The target is a bacterial peroxiredoxin, an enzyme that reduces peroxides. The site for the binder spans several helices and a loop, and mixes nonpolar side chains with charged ones, most of them acidic.

Target sequence: MLQKGDQAPDFTLAASPDKMVTLSDLRGKNVILAFYPADWSPVCTDQMGLYNEMLRFFERHNAVLLGISVDGKWCHQAFAKDRNLHFDLLADFEPKGAVSRQYGVYKNGESLRALFVIDDQGVIQWSYLSPIGENPGADGILQALETMNATA

Starting design, an 89-residue minibinder: GELSKKEREKLLKKLKKMYKEMKKFKKWFKKNKKKYPEFADSVDDLIKIALDSYKTYKKDYKSMSSKTARRIAQLGLDIHKALFRAERQ

The predicted pose of the binder on its target:
């Protein structure tokens, strides 16, 4: 798993059937990557719902949230619509889990539940691997963002 | 792992404390909401979810699966922690 101080590997993934997101295009903003096993699971639904309500707090710290799983872009679109999510879910679909593997958070055909907070220069400032079946919450993300602001 | 009866009771007490603190925060935010217009709807929603997490847990905590109990409790406790962190700023 990548750690604080590592350069975040670049990627281009589909955010919707007609939108692509490239990590390096987000320079100048902090980026929160939330890797998760699968759309529709109860823990993933709670986690994504919590982060959806926290978006204004992330924006206060100049941060963009991106969810990443191996589900396809149409599955992500349906999940985001059903849950009324206002942030992008990226399809690490083909090659399956390629980005999750680069971040060291791929196992048994799925992304692990893991968080990365990446600064505006693309450097990982905090990472967290969540225990199986646990919602990692938003507190660690907020603490990392606060620490980055204090040292900027 | 599996939550024992003692662990479920301890979690109930922790959520009850959170519930009381969130009710006080709700009253404060109602009076101060106009100072924070960009956060008003998000904070109202988060307060509701946290208060509801306690009510749901209290109702069924003895019979809930351990996964469900952990999930509901963690959601409420995470919201409480996040909001009180944001308040300090």
């Amino acid at each position: 798993m990548l750690q604080k101080g590592d350069q975040a590997p670049d990627f281009t993934l589909a955010a919707s059937p007609d939108k692509m997101v490239t990590l390096s295009d987000l320079r100048g903003k902090n980026v929160i990557l939330a890797f998760y096993p699968a759309d529709w699971s109860p823990v993933c639904t709670d986690q994504m719902g919590l982060y959806n309500e926290m978006l204004r707090f992330f924006e206060r710290h100049n941060a963009v949230l991106l969810g990443i799983s191996v589900d396809g872009k149409w599955c992500h679109q349906a999940f985001a619509k059903d849950r009324n999510l206002h942030f992008d879910l990226l399809a690490d679909f083909e090659p399956k889990g390629a980005v999750s593997r680069q971040y060291g958070v791929y196992k048994n055909g799925e992304s692990l539940r893991a968080l990365f907070v990446i600064d505006d220069q693309g450097v990982i400032q905090w990472s967290y691997l969540s225990p199986i079946g646990e919602n990692p919450g938003a507190d660690g993300i907020l603490q990392a963002l606060e620490t980055m602001n204090a040292t900027a | 792992g599996e939550l024992s009866k003692k662990e479920r009771e301890k979690l109930l007490k922790k959520l009850k404390k959170m519930y009381k603190e969130m009710k006080k925060f709700k009253k404060w935010f109602k009076k101060n909401k106009k100072k924070y217009p960009e956060f008003a709807d998000s904070v109202d929603d988060l307060i509701k979810i946290a208060l509801d997490s306690y009510k749901t847990y209290k109702k069924d905590y003895k019979s809930m699966s351990s996964k469900t109990a952990r999930r509901i409790a963690q959601l409420g406790l995470d919201i409480h922690k996040a909001l009180f962190r944001a308040e300090r700023q």

All structures and binding effects here are inferred by computation, and none has been measured.

In the starting design, F39, V43, D45 and L46 on binder helix 2 meet target E53, R56, F57 and R60. Binder helix 3 runs from R71, against target P42 and D46, to R85 and A86, near target D139, E146 and F57. Each mutant is made from the working design, meaning the best so far, and compared with it. Substitutions are always in the binder.

Versus the starting design, D45->Y is predicted to bind worse. D45, on helix 2, lies against target E53, putting like charges close together. Tyrosine removes that pairing but takes no well-defined position in the model, which suggests that losing the negative charge is not enough in itself. D45 stays.

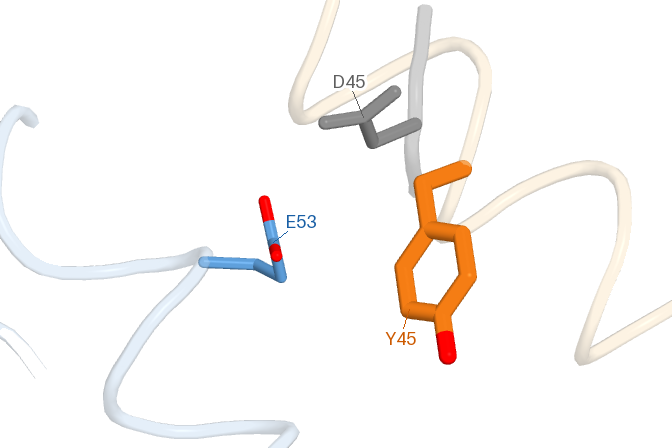
D45->Y beside target E53, with the old side chain in gray, the new one in orange and the target in blue. Throughout, dashed lines are the polar contacts of just the one model drawn; the text follows the consensus of the predictions, so the two can differ.

With A82->V, the binder is predicted to hold the target more tightly. On helix 3, alanine touches only target M54, while valine also reaches A138, D139 and L142. The larger side chain probably fills this mostly nonpolar space better, outweighing the contacts lost between binder A86 and target F57 and between binder Q89 and target H61 and E146. V82 enters the working design.

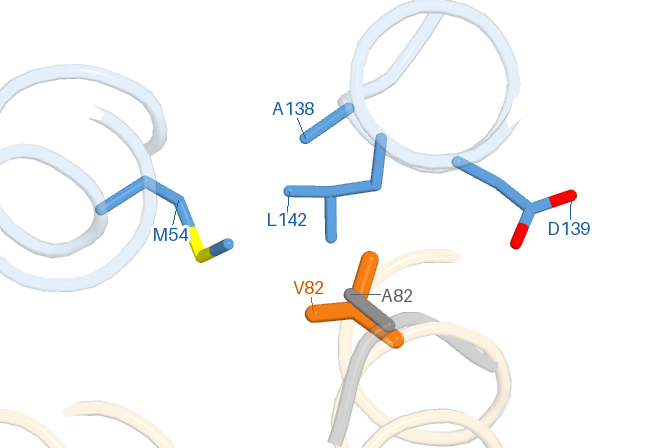
A82->V among target M54, A138, D139 and L142.

The mutant bearing D45->R is expected to stick to the target better than the working design. Arginine rests against target E53 as aspartate does, and forms a salt bridge with it. Turning repulsion into attraction is the likely benefit. Binder S42 also comes against E53, and binder A86 regains target F57. R45 is carried forward.

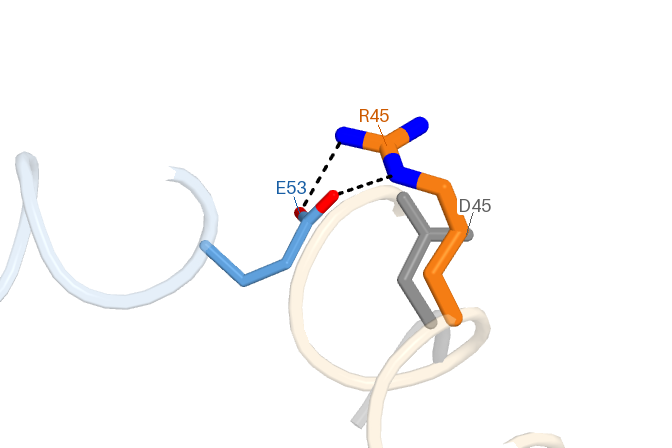
D45->R next to target E53.

Under S42->A, computed affinity holds about steady. This helix 2 serine touches target E53 and hydrogen-bonds to it. Alanine keeps the contact without the hydrogen bond, so the hydroxyl appears to add little on balance. The working design keeps S42.

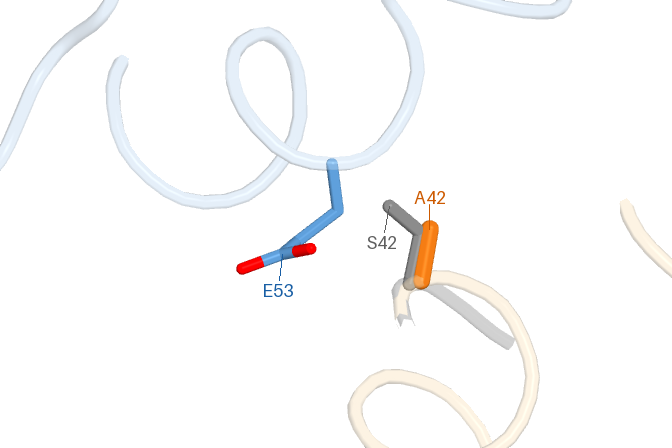
S42->A next to target E53.

What D78->P does is sharply reduce predicted binding. Both side chains lie against target G137; elsewhere, binder Q74 gains contact with target E134 and binder R71 loses target V43. The likelier cause is in the backbone: position 78 is within helix 3, and proline lacks the amide hydrogen a helix needs and tends to bend it. The substitution is dropped.

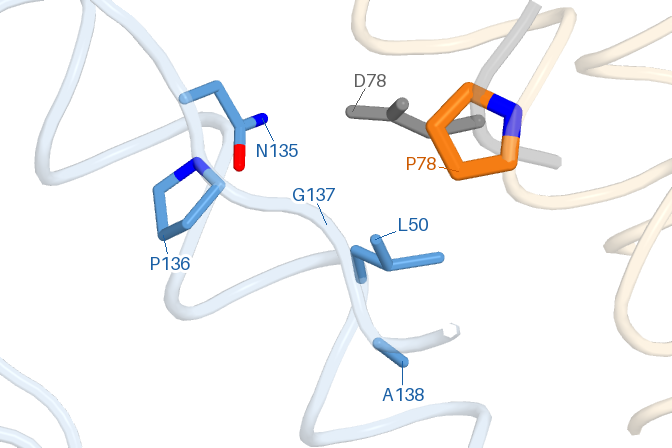
D78->P with target L50 and the loop from N135 to A138.

Versus the working design, R45->Y binds worse in the model. Tyrosine still touches target E53 but cannot form the salt bridge, and a new contact between binder Q89 and target E146 does not make up the difference. The loss of positive charge beside the glutamate is the probable cost, and R45 stays.

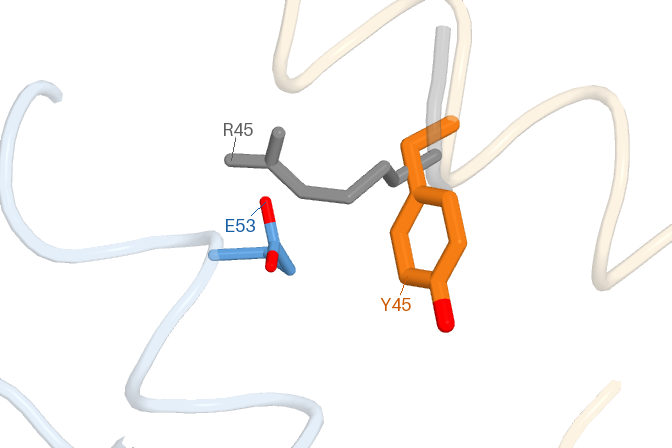
R45->Y beside target E53.

With E87->F, the binder is predicted to grip the target far more tightly. The glutamate on helix 3 has no stable contact with the target, whereas phenylalanine settles against target F57. That ring is already bordered by binder F39, V43 and A86, so the new side chain plausibly extends a hydrophobic cluster shared by both helices. Shedding a negative charge near an acidic site may help too. F87 joins the working design.

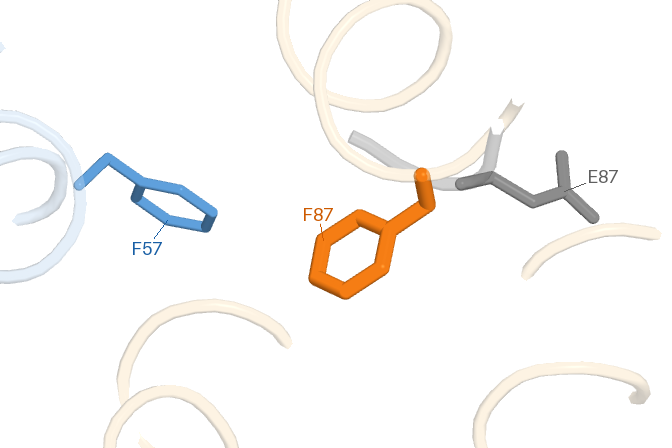
E87->F with target F57.

The mutant bearing F39->E is expected to stick about as well as the working design. On helix 2, F39 lies across target R56, F57 and R60. Glutamate gives up R56, keeps the other contacts and forms a salt bridge with R60, so charge pairing may offset the lost ring. F39 is retained.

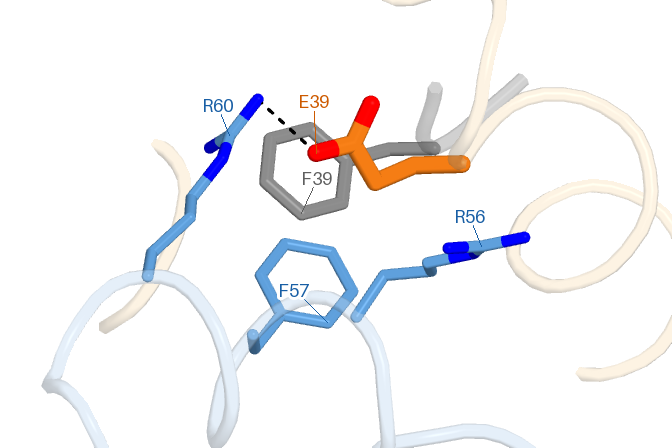
F39->E with target R56, F57 and R60.

Under F39->W, predicted affinity goes down. Tryptophan meets the same target residues, R56, F57 and R60, so the local contacts do not explain the drop. Far along the interface, binder R71 loses target V43, which could mean that the larger ring shifts how the binder sits. F39 again stays.

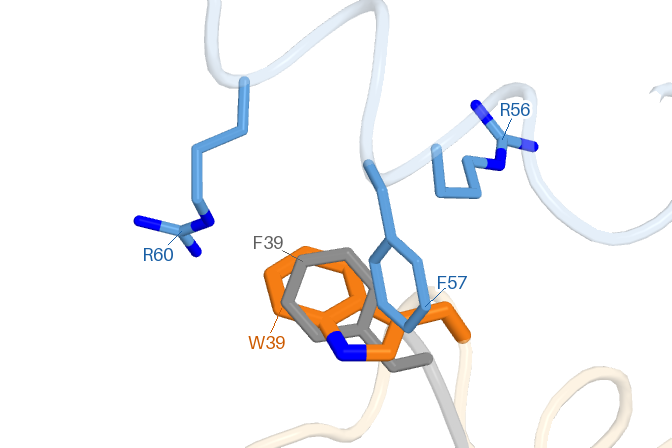
F39->W with target R56, F57 and R60.

The effect of L75->W is a large loss of modelled binding. The helix 3 leucine rests on target D46, and tryptophan reaches L50 as well. However, binder R71 loses target V43, and binder Q74 loses its hydrogen bond to the backbone of target N135. The bulky ring probably props this part of the helix away from the target. The working design keeps L75.

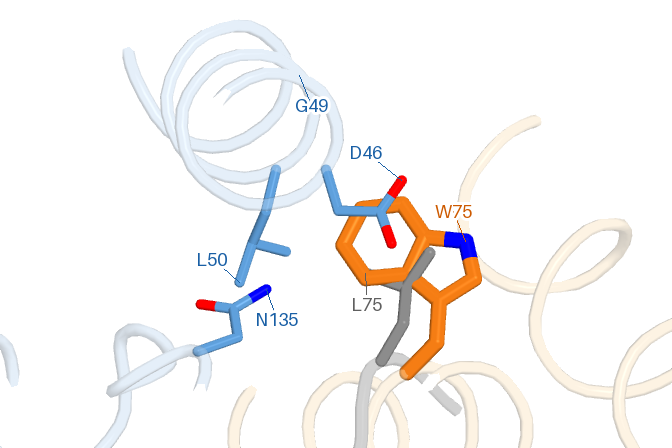
L75->W among target D46, G49, L50 and N135.

Versus the working design, D78->A is predicted to bind better. Aspartate sits against target G137, while alanine only grazes G137 and L50, so added contact is an unlikely explanation. Alanine may instead spare the cost of burying a charge near an acidic surface. It also favors a helix, which fits the opposite result with proline here. A78 is carried forward.

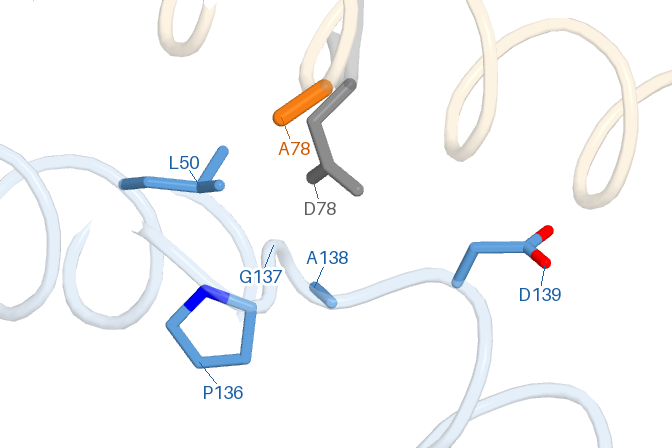
D78->A with target L50 and the stretch from P136 to D139.

With F39->Y, the modelled binder holds the target much as the working design does. Tyrosine keeps the contacts with target R56 and F57 but loses R60. A ring of similar size seems to be tolerated, even without that contact. F39 remains in place.

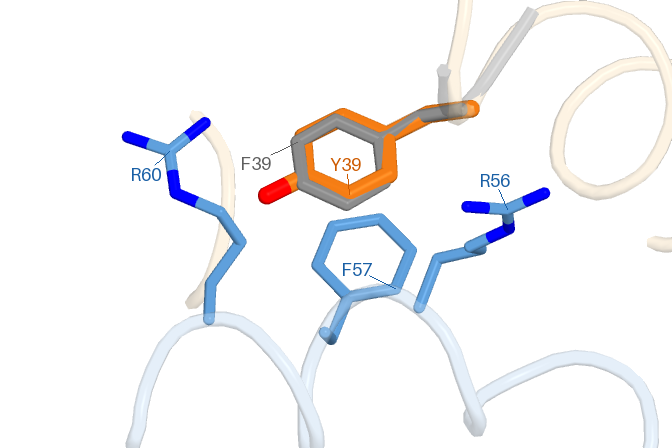
F39->Y with target R56, F57 and R60.

The mutant bearing R71->L is predicted to stick about as well as the working design. From helix 3, leucine covers target P42, V43 and D46 as arginine does, but has no salt bridge to D46. Covering this patch may therefore matter more than pairing its charge. R71 is kept.

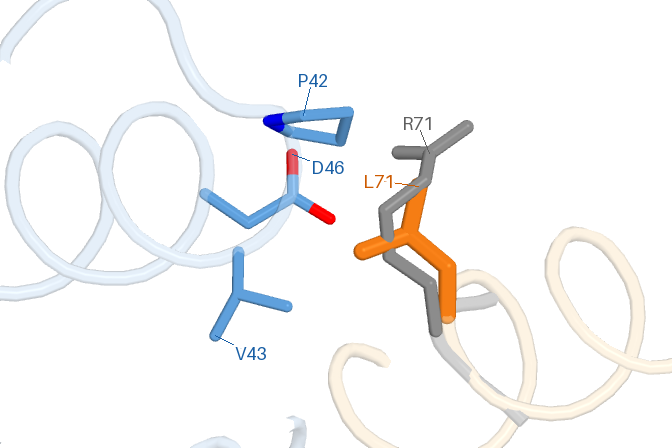
R71->L with target P42, V43 and D46.

Under Q74->R, computed affinity is essentially unchanged. Both helix 3 side chains touch target E134 and hydrogen-bond to the backbone of target N135. Arginine adds a salt bridge to E134, whose benefit may be cancelled by the cost of taking the charges out of water. Q74 stays.

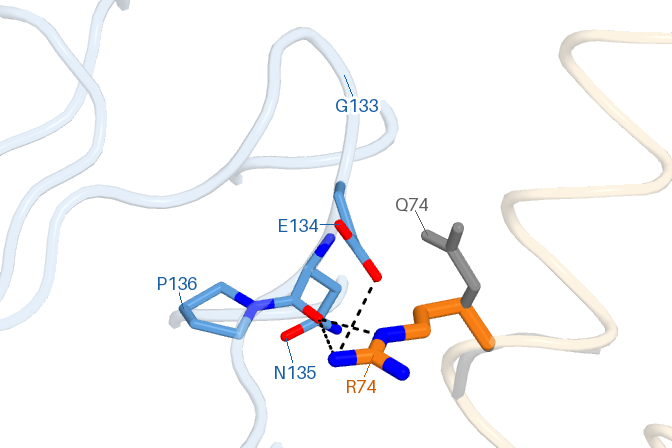
Q74->R beside the target loop from G133 to P136.

What R88->K does is leave predicted binding about as it was. R88, in the loop after helix 3, forms a salt bridge with target E146, which lysine only brushes. The bridge may count for little because it is at the end of the chain and binder R85 already pairs with E146. R88 is retained.

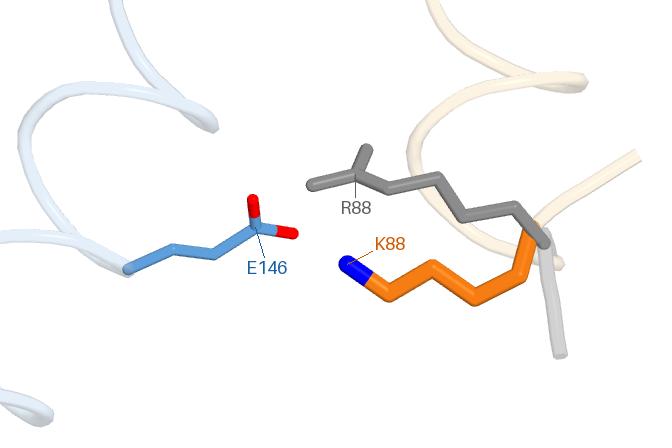
R88->K near target E146.

Versus the working design, R45->K is expected to bind about equally well. Lysine makes only slight contact with target E53 and lacks arginine's salt bridge, while binder L46 gains contact with target L50. Taken with the aspartate and tyrosine results, this suggests that a positive charge near E53 matters more than a precise bridge. R45 stays.

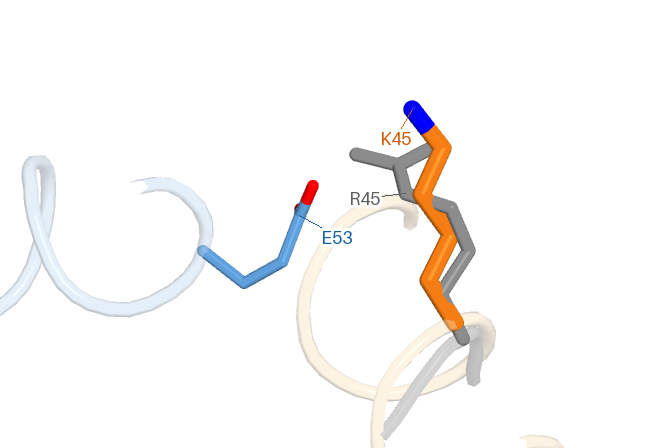
R45->K near target E53.

With S42->N, predicted binding is much like that of the working design. Asparagine still touches target E53 and hydrogen-bonds to it, but lacks serine's additional bond to the E53 backbone. As with alanine, the hydrogen bonding at this position seems to make little difference. S42 is kept.

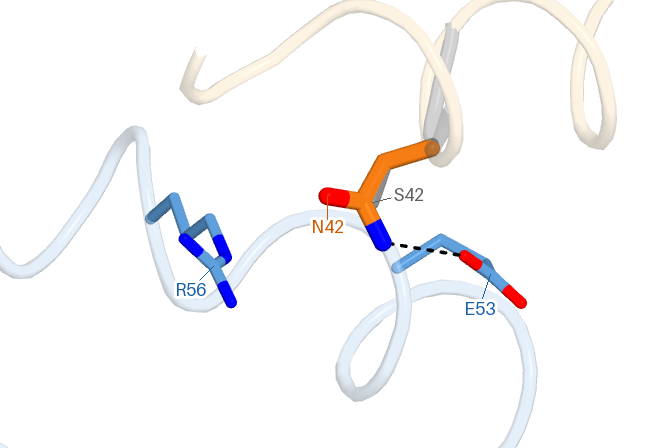
S42->N with target E53 and R56.

The best design overall carries D45->R, D78->A, A82->V and E87->F. It is predicted to bind far better than the starting design, and its interface is modelled with confidence.

Final sequence: GELSKKEREKLLKKLKKMYKEMKKFKKWFKKNKKKYPEFADSVDRLIKIALDSYKTYKKDYKSMSSKTARRIAQLGLAIHKVLFRAFRQ

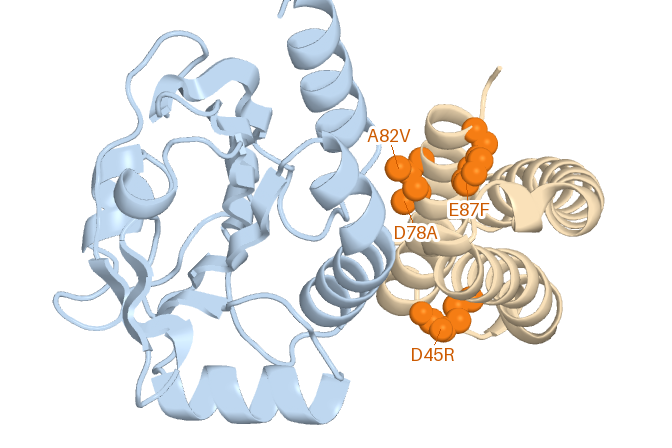
The final complex, with the target in pale blue, the binder in pale orange and the side chains that differ from the start as orange spheres.

Against this target, the predictions favor well-fitted nonpolar side chains on binder helix 3: phenylalanine at 87 against target F57, valine at 82 between target M54, A138, D139 and L142, and a small, uncharged helix former such as alanine at 78, facing target G137. On helix 2 they favor arginine or lysine at 45, near target E53. Binder V43 and A86 also border target F57, and binder R85 bridges target D139 and E146, though no mutant tests these positions.

The predictions allow more freedom at binder positions 42, 71, 74 and 88, where gaining or losing a hydrogen bond or salt bridge changes little, and position 39 accepts phenylalanine, tyrosine or glutamate. They disfavor aspartate or tyrosine at 45, acidic side chains at 78 and 87, and tryptophan at 39. The changes they penalize most are proline at 78 and tryptophan at 75, both within helix 3.